Designing a nanobody against Arabidopsis GEK1

The target is GEK1, a D-aminoacyl-tRNA deacylase from Arabidopsis thaliana. Its site is made mostly of loops, mixing histidines, basic residues and nonpolar side chains.

Target sequence: MVTLIVATTADPASINPAAALLAMPGWTAGPILPPDIKSFSNKQTRVIQHDRSIVKEDDLDLRWEEATGEVVDEVIFLSRHTAVSNRPALTVHPIGVLHLKDGESPPQGGKPGWAALPSTRIGPWFRLLKKMAEAHGLVPEFEITLEATHHGPITNKPTMFLEIGSTEEYWKRQDAAQVMALLMWEGLGLGGSEEVGKWKSETGKRKVLLGIGGGHYAPRHMDIALKDDIWVGHLLSGYSLPMEDPTQTKTTPGENYIGGNWRQSIKAAFEATKASFPGGEILAHLDHKSFKGWQKKAITEFLAEESINVGKPNDFT

Starting nanobody (VHH): EVQLVESGGGLVQPGGSLTLSCAASGFTFSDYALAWYRQAPGKKRELVAGISSGGSTVYMDSVKGRFTISRDNAKNSVYLQMNSLRAEDTAVYYCAATEYVDYGSETYYDYWGQGTLVTVSS

The two are predicted to dock like this:
């Protein structure tokens, strides 16, 4: 089973980290994935380079298996990041399109109401990236952060994005690209060290963070993710939790119902997280300060109804 | 704690004017894009006007030339000046904020105010 790393030549924040990784020892040319996607191999790692939108090339894991006979274990995407503030950042995040309903067309790939299986490496690699960025003098210039779950492409195996942001100047930064390559080199154990962030069935009951609420950069959840031995699943920001204000709809279609897609979003993210972490103890952490009282009450009641355990920061040990 | 608090709504005659204000706290205001949305009873929430962190603006077609969005980073506030008001402008108006710009044109808003009612009636 192999790890598939995906880069696109259309994006310097994608191709530059891939090139830096491929400059390290042990790479050989691999097969051409139809229609014309180059590949490279090193141990159990495969790098592919396409030339399209990184968020719209679907099912690359299944396409790899069809072309090569090798089963993909996980997918790692290399991409640029954009931000309203244009601040430099190195980011890690799971993917999904939880805010859209069936029939809506997601402009950044994926499919409505879907959460990909989150990579088990998100938490451990976020912490490793922070250490590496600090050691290589990128902090405080670059903010090292998680992002909430968003966009495509469609995948069928555990997935994460690694990104460099947030402007063309920073997308092109070679020192940032080198740190991302070092993260992948060390994290995948390509230099001979033990790999980082693989979930093992004999690990025992470990705490897995499911983030509920807050802004795109998950500020309340990041304090938890920085703790040793904490695993990270999906992180649902406010935009993934559409909730209709009951004072505006006059139609109360059921006593306690708060309309909007928020229930389906939470359930999809929870089930995907559960599937990635067999035997793990999933704890939903609410960013309480980002919710109005009616929202918090509705979410808390739904979590209890679905038997999804809630964790305070101190419960993550 | 993140808060967006709208004010300035009320009853106004057609052709009249109102200024809506939204006071923000709990985040670095200058790093955010702000928007005004509105929702009439029984209708979907719709974008009225948006303003980027750099001050660039966008307006829905039906309000162009009548409404003006502005921001004051020193006061952590965003405003909507509404002139030449019409009956179809009657709605609850919401302030929204985001720090994320997705690849493409779609904007995702994480924080929303509670709303202020604007009623345009003779």
């Amino acid at each position: 089973m192999v790890t598939l790393i995906v880069a696109t030549t259309a994006d310097p924040a994608s191709i530059n980290p891939a090139a830096a990784l491929l400059a390290m020892p042990g790479w050989t040319a691999g097969p051409i994935l139809p229609p014309d996607i180059k590949s490279f191999s090193n141990k159990q790692t495969r790098v592919i380079q396409h030339d399209r939108s990184i968020v719209k090339e679907d099912d690359l894991d299944l396409r790899w298996e069809e072309a090569t006979g090798e089963v993909v274990d996980e997918v790692i995407f290399l991409s640029r990041h954009t931000a309203v503030s244009n601040r430099p950042a190195l980011t890690v995040h799971p993917i999904g399109v939880l805010h859209l309903k069936d029939g809506e067309s997601p402009p950044q790939g994926g499919k409505p109401g879907w959460a990909a299986l989150p990579s088990t490496r998100i938490g451990p690699w976020f912490r490793l990236l922070k250490k590496m960025a600090e050691a290589h003098g990128l902090v405080p210039e670059f903010e090292i952060t998680l992002e909430a779950t968003h966009h495509g492409p469609i995948t069928n195996k555990p997935t994460m994005f690694l990104e460099i942001g947030s402007t063309e100047e920073y997308w092109k930064r070679q020192d940032a690209a080198q740190v991302m390559a070092l993260l992948m080199w060390e994290g995948l154990g390509l230099g001979g060290s033990e790999e980082v962030g693989k979930w093992k069935s004999e690990t025992g009951k470990r705490k897995v963070l499911l983030g509920i609420g807050g802004g795109h950069y998950a500020p309340r959840h990041m304090d938890i993710a920085l703790k040793d031995d904490i695993w990270v699943g999906h992180l649902l920001s406010g935009y993934s939790l559409p909730m209709e204000d009951p004072t505006q709809t006059k139609t109360t279609p059921g006593e306690n119902y708060i309309g909007g897609n928020w229930r389906q979003s939470i359930k999809a993210a929870f089930e995907a997280t559960k599937a990635s972490f067999p035997g793990g103890e999933i704890l939903a952490h609410l960013d309480h300060k980002s919710f109005k009282g009616w929202q918090k009450k509705a979410i808390t009641e739904f979590l209890a109804e679905e038997s999804i355990n809630v964790g305070k920061p101190n419960d993550f040990t | 704690e993140v808060q967006l608090v709208e004010s300035g709504g009320g009853l106004v005659q057609p052709g009249g004017s109102l200024t809506l204000s939204c006071a923000a706290s709990g985040f670095t205001f200058s790093d955010y894009a702000l928007a005004w949305y509105r929702q009439a009873p029984g209708k979907k929430r719709e974008l009225v006007a948006g303003i980027s962190s750099g001050g660039s603006t966008v307006y829905m077609d039906s309000v162009k030339g009548r409404f003006t969005i502005s921001r004051d980073n020193a006061k952590n506030s965003v405003y909507l000046q509404m002139n030449s008001l019409r009956a179809e402008d009657t709605a609850v108006y919401y302030c929204a904020a985001t720090e994320y710009v997705d690849y493409g044109s779609e904007t995702y808003y994480d924080y929303w105010g509670q709303g202020t009612l604007v009623t345009v009636s003779s």

All structures and binding effects here are computed rather than measured. Numbering runs sequentially along each chain, not by an antibody scheme. Residues belong to the binder unless marked as the target's. Each candidate is built on and compared with the working design, the best so far.

1. What happens with leucine in place of Tyr100, glutamine in place of both Glu106 and Tyr111, and isoleucine in place of Asp110, all in CDR3? Result: Computed binding drops sharply, and the nanobody cannot be placed reliably. Tyr100 originally hydrogen bonds to target His150, Glu106 lies against target Pro107, and Tyr111 bonds to the backbone of target Gly215. Asp110 bonds to the target's Ser237 and the backbone of its His216, Gly238 and Tyr239. Leucine and isoleucine side chains cannot make such bonds, a plausible cause, though no replacement is tested alone.

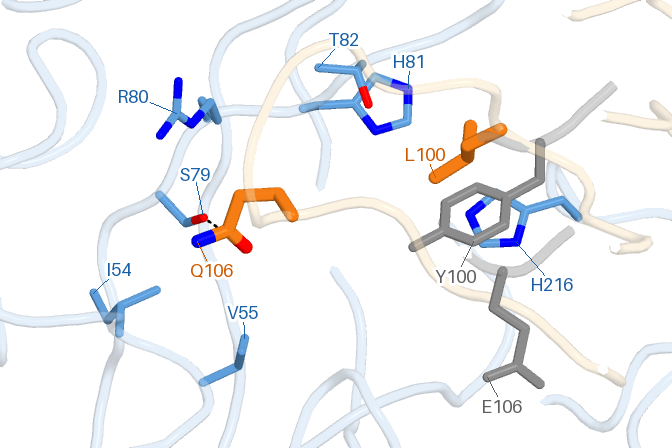
Leucine in place of Tyr100 and glutamine in place of Glu106 (old side chains gray, new orange), with target residues including Arg80, His81 and His216 in blue. Here and below, any dashes link polar atoms that lie close in one sampled model; the text goes by what most predictions agree on, which may be fewer bonds.

2. How does the design fare with leucine in place of Tyr32 and histidine in place of Tyr111? Result: The predicted loss is large, with no dependable binding arrangement. Tyr32, in CDR1, only grazes target Val84, whereas Tyr111 rests on target Gly214, Gly215 and Ser290. A smaller ring may fit there poorly, or Tyr32 may support the binder's own loops.

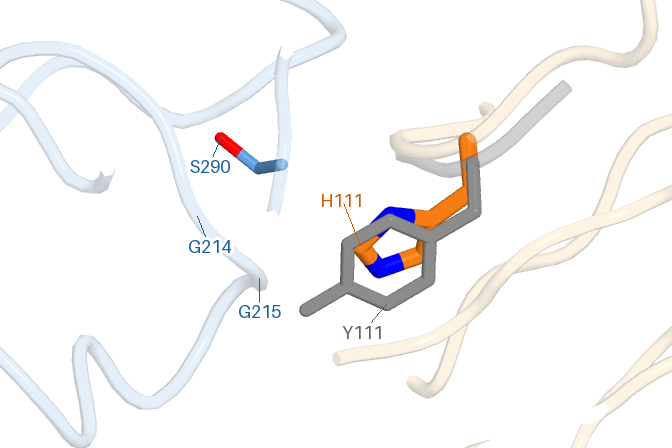
Histidine in place of Tyr111, with target Gly214, Gly215 and Ser290.

3. What follows from threonine in place of Val101, serine in place of Gly104, glycine in place of Ser105 and tryptophan in place of Glu106? Result: Computed binding goes up, and all four CDR3 replacements enter the working design. Ser104 adds a hydrogen bond to target Gln108, and Trp106 offers target Pro107 an aromatic ring, generally a good partner for proline. Thr101 keeps the backbone bond to target Thr82, while position 105 has no lasting contact either way. The new bond and ring may both contribute.

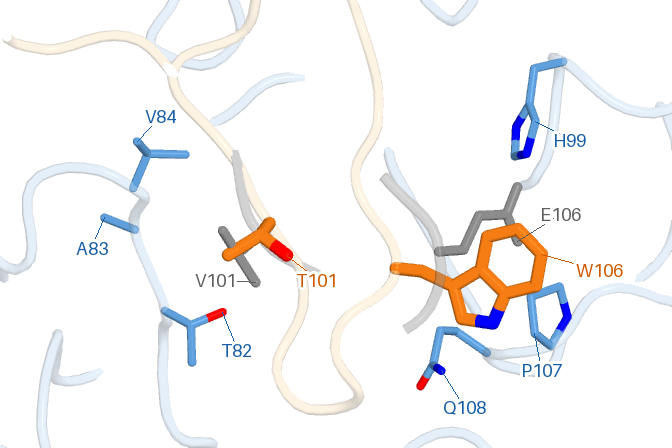
Threonine in place of Val101 and tryptophan in place of Glu106, with target Thr82, Val84 and Pro107.

4. What about tyrosine in place of Trp106 and tryptophan in place of Tyr108? Result: Computed binding is essentially unchanged, so the working design stays. Either ring at 106 covers target Pro107. Trp108 keeps target His99 and Tyr239 and also reaches the target's Leu100 and Pro107, while Lys44 loses a salt bridge to target Glu104. The wider packing brings no net advantage.

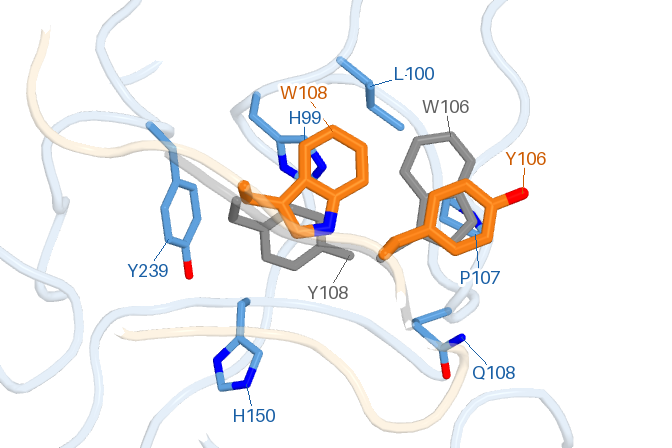
Tyrosine in place of Trp106 and tryptophan in place of Tyr108, with target His99, Leu100, Pro107 and Tyr239.

5. What is the effect of asparagine in place of Tyr100 and glutamate in place of Tyr109? Result: The candidate is predicted to bind far more weakly, and its position is uncertain. Tyr100 sits among target His81, His150 and His216, a space that asparagine is probably too small to fill. Tyr109 only skims target Gly238 and Tyr239, but a new charge there could also matter.

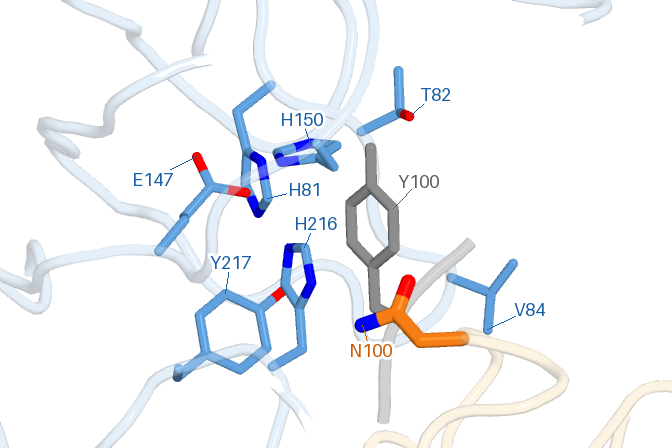
Asparagine in place of Tyr100, with target His81, His150 and His216.

6. How do valine in place of Gly50 and tyrosine in place of Trp106 perform? Result: There is a slight predicted gain, and both are kept. Position 50, in CDR2, makes no consistent target contact, and Tyr106 rests on target Pro107 as tryptophan does. Elsewhere, Glu99 gains packing and a hydrogen bond with target His216, while the Lys44 salt bridge disappears. Contacts at the replaced positions do not explain the gain.

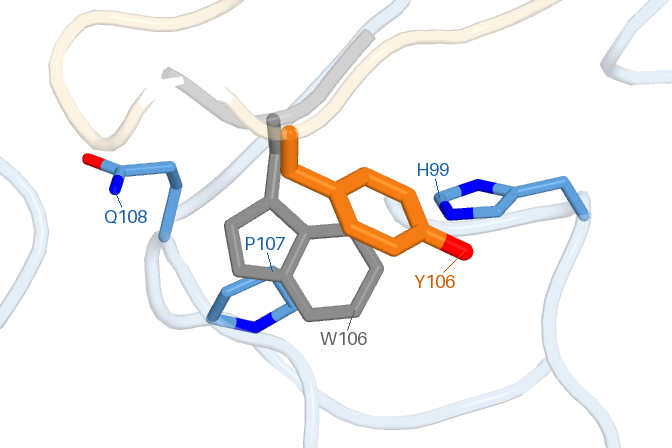
Tyrosine in place of Trp106, with target His99, Pro107 and Gln108.

7. What comes of glycine in place of Val50, valine in place of Thr98 and glutamate in place of Tyr103? Result: Computed binding goes down slightly, and nothing is adopted. Glu103 trades contact with target Trp171 for a salt bridge to target Arg80. Position 50 still lacks a steady partner, and 98 still just brushes target Val84. However, Ala33 and Thr101 both stop packing against that valine, which may outweigh the bridge.

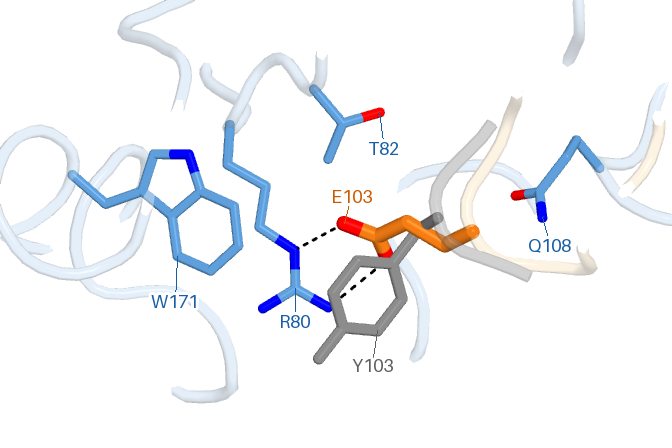
Glutamate in place of Tyr103, with target Arg80, Thr82 and Trp171.

8. What does glutamate in place of Tyr103 do alone? Result: This candidate is predicted to bind slightly more tightly and becomes the working design. Glu103 stays against target Arg80 and Thr82, and pairing with the arginine's positive charge apparently repays the loss of the ring. The previous setback therefore seems to arise from adding Gly50, Val98 or both.

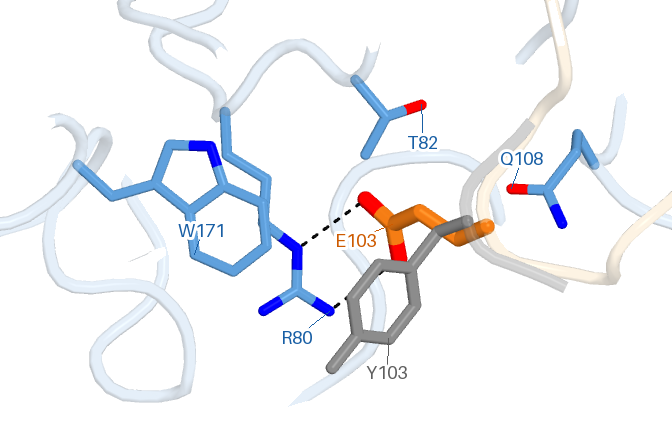
Glutamate in place of Tyr103, with target Arg80, Thr82, Gln108 and Trp171.

9. What happens with glycine in place of Val50, arginine in place of Tyr100 and isoleucine in place of Thr101? Result: Computed binding goes down, and the working design stands. Ile101 packs against target Val84. Arg100 forms a salt bridge with target Glu147 and hydrogen bonds to target Thr82, His150 and His216, yet Glu103 loses its bridge to target Arg80. Arginine may make its own contacts at the expense of the surrounding loop.

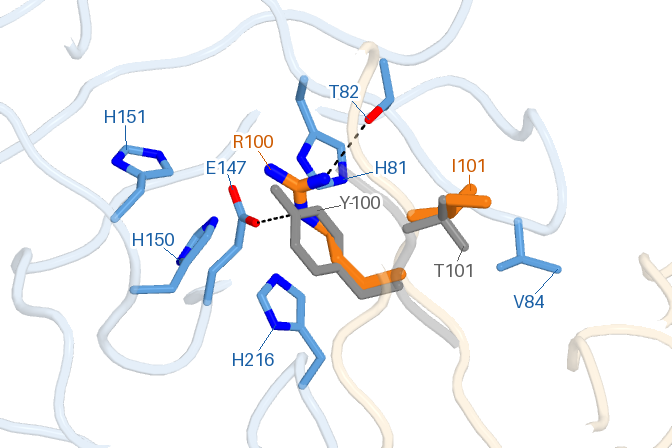
Arginine in place of Tyr100 and isoleucine in place of Thr101, with target Val84, Glu147, His150 and His216.

10. What about glycine in place of both Val50 and Ser53, with isoleucine in place of Thr101? Result: A small predicted gain carries all three forward. Ile101 keeps the backbone bond to target Thr82 and restores packing on target Val84, a nonpolar match that may offset losing the Ser53 hydrogen bond to that valine's backbone. Position 50 still has no steady contact. Since the previous candidate shares Gly50 and Ile101, Arg100 is the likeliest cause of its loss.

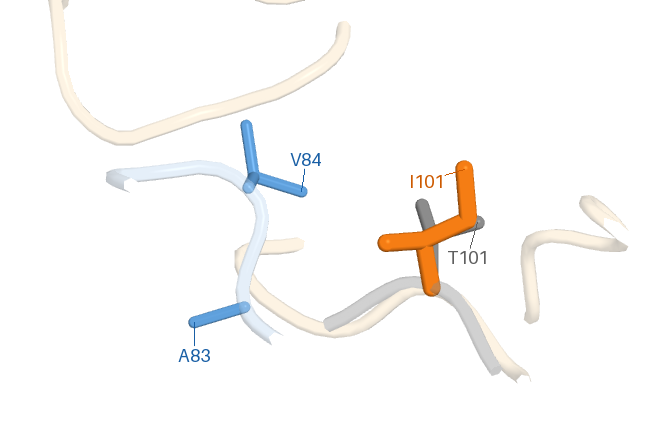
Isoleucine in place of Thr101, with target Ala83 and Val84.

11. How does the design respond to tryptophan in place of Glu99 and histidine in place of Asp102? Result: Computed binding falls steeply, leaving no trustworthy model of the complex. Glu99 normally links two target loops, bonding to the backbone of target Val84 and His216, while Asp102 leans on target Gln108. Bulky tryptophan may not fit between those loops, though either replacement could be responsible.

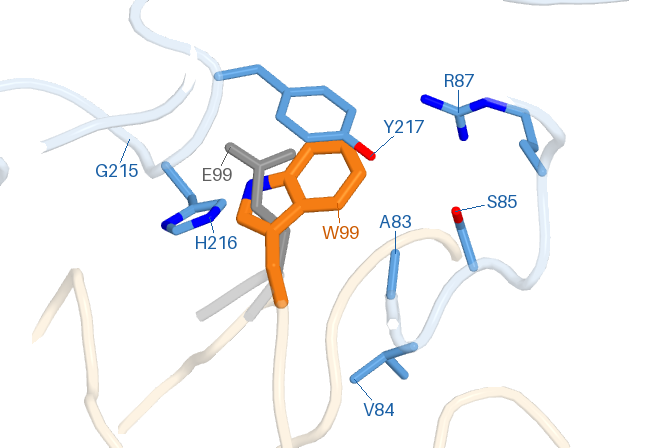
Tryptophan in place of Glu99, with target Val84, His216 and Tyr217.

12. What follows from serine in place of Gly53 and tryptophan in place of Tyr109? Result: Predicted binding holds about level, and neither is kept. Ser53 recovers its bond to target Val84, but Trp109, despite its size, hardly reaches target Gly238 and Tyr239. Packing gains and losses elsewhere may cancel out.

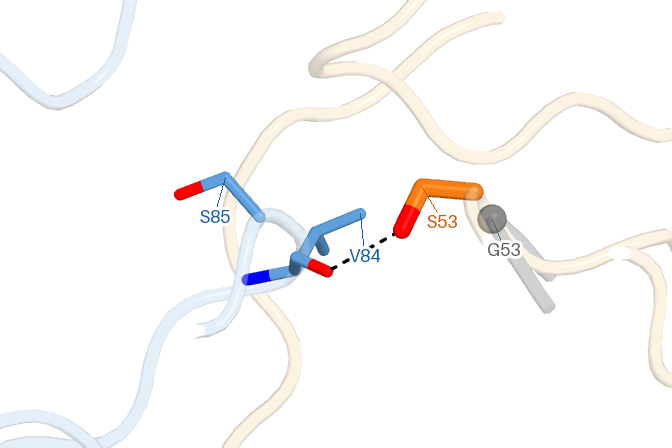
Serine in place of Gly53, with target Val84 and Ser85.

13. What do glycine in place of Ala33 and serine in place of Gly53 change? Result: Computed binding scarcely moves, so the working design remains. Ser53 again bonds to target Val84, while removing the methyl group at 33, in CDR1, leaves that position only faintly touching it. The effects may offset each other, or both may be small.

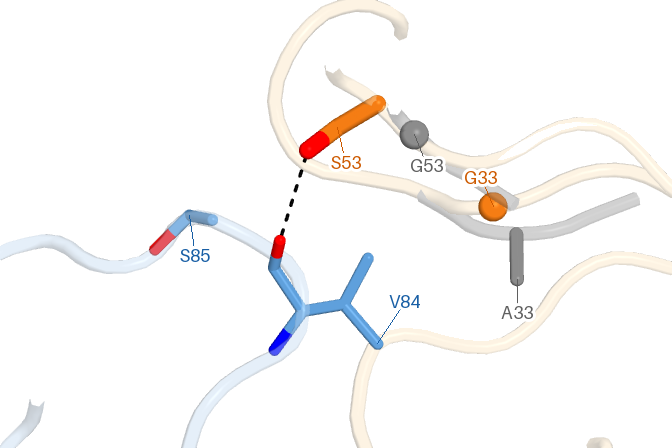
Glycine in place of Ala33 and serine in place of Gly53, with target Val84 and Ser85.

14. What is the effect of tyrosine in place of both Asp31 and Asp102? Result: A large predicted loss rules the pair out. Tyr31 touches target Ser85 and Arg87 but cannot keep the salt bridge to the arginine. Glu99 takes over that bridge and loses its bond to target His216. Tyr102 spreads over target Pro107, Gln108 and His150, while Ile101 loses its backbone bond to target Thr82. The rings appear to add packing while disrupting polar anchors.

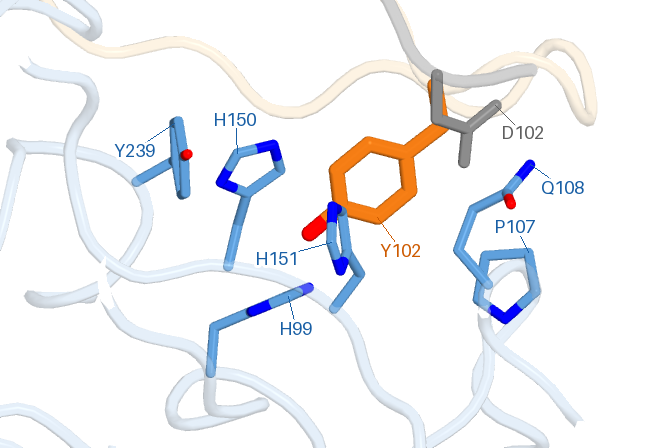
Tyrosine in place of Asp102, with target Pro107, Gln108 and His150.

15. How do serine in place of Gly53 and isoleucine in place of Thr107 fare? Result: Computed binding edges up, and both join the working design. Ser53 regains its bond to target Val84, although that brings no net gain in candidates 12 and 13. Neither residue at 107 contacts the target consistently, but Ser104 now meets target Pro107 and Tyr106 meets target His99. Ile107 may act indirectly through the shape of CDR3.

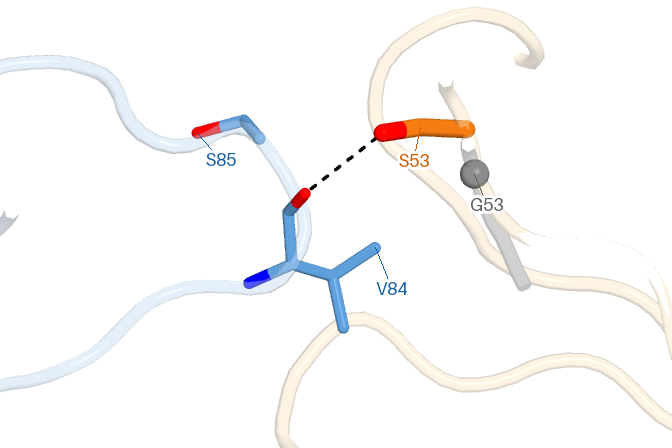
Serine in place of Gly53, with target Val84 and Ser85.

16. What does tyrosine in place of Ile101 do? Result: The candidate is predicted to bind more weakly, so isoleucine stays. Tyr101 still lies against target Val84 but loses the backbone bond to target Thr82 that valine, threonine and isoleucine all make. Glu103 also stops packing against target Arg80, suggesting that the larger ring displaces the loop.

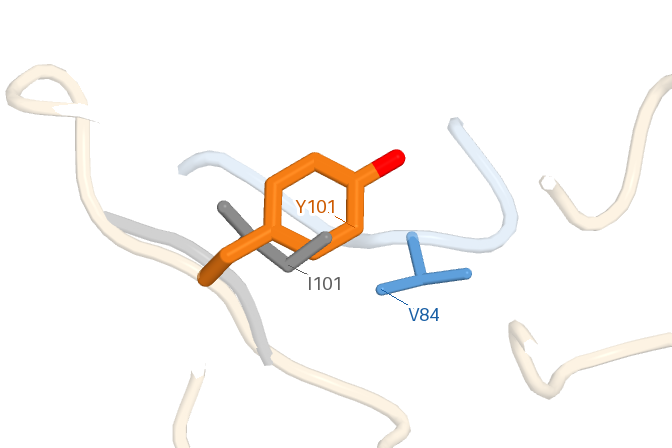
Tyrosine in place of Ile101, with target Val84.

The best design overall is candidate 15, which has a confidently modelled interface and is predicted to bind far more tightly than the start. Its net replacements all lie in CDR3: isoleucine in place of Val101 and Thr107, glutamate in place of Tyr103, serine in place of Gly104, glycine in place of Ser105 and tyrosine in place of Glu106.

Final sequence: EVQLVESGGGLVQPGGSLTLSCAASGFTFSDYALAWYRQAPGKKRELVAGISSGGSTVYMDSVKGRFTISRDNAKNSVYLQMNSLRAEDTAVYYCAATEYIDESGYIYYDYWGQGTLVTVSS

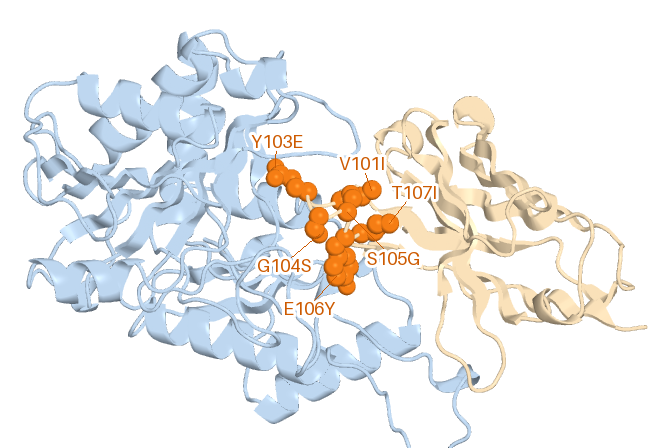
The final complex, with the target pale blue, the binder pale orange and side chains that differ from the start as orange spheres.

For this target, the predictions favor an interface carried by CDR3. They prefer tyrosine at 100 among the target's histidines, a compact branched residue at 101 beside target Val84, glutamate at 103 facing target Arg80, and an aromatic ring at 106 on target Pro107. They also favor keeping Asp31, Glu99, Asp102, Asp110 and Tyr111, although these are replaced only in combinations. Position 53 accepts serine or glycine, and 108 and 109 appear to tolerate tyrosine or tryptophan. The predictions argue against a bulky ring at 101 and against trading the acidic residues at 31, 99, 102 and 110 for rings or nonpolar side chains. Extra contacts seem to offer little when they cost the loop's existing hydrogen bonds or salt bridges.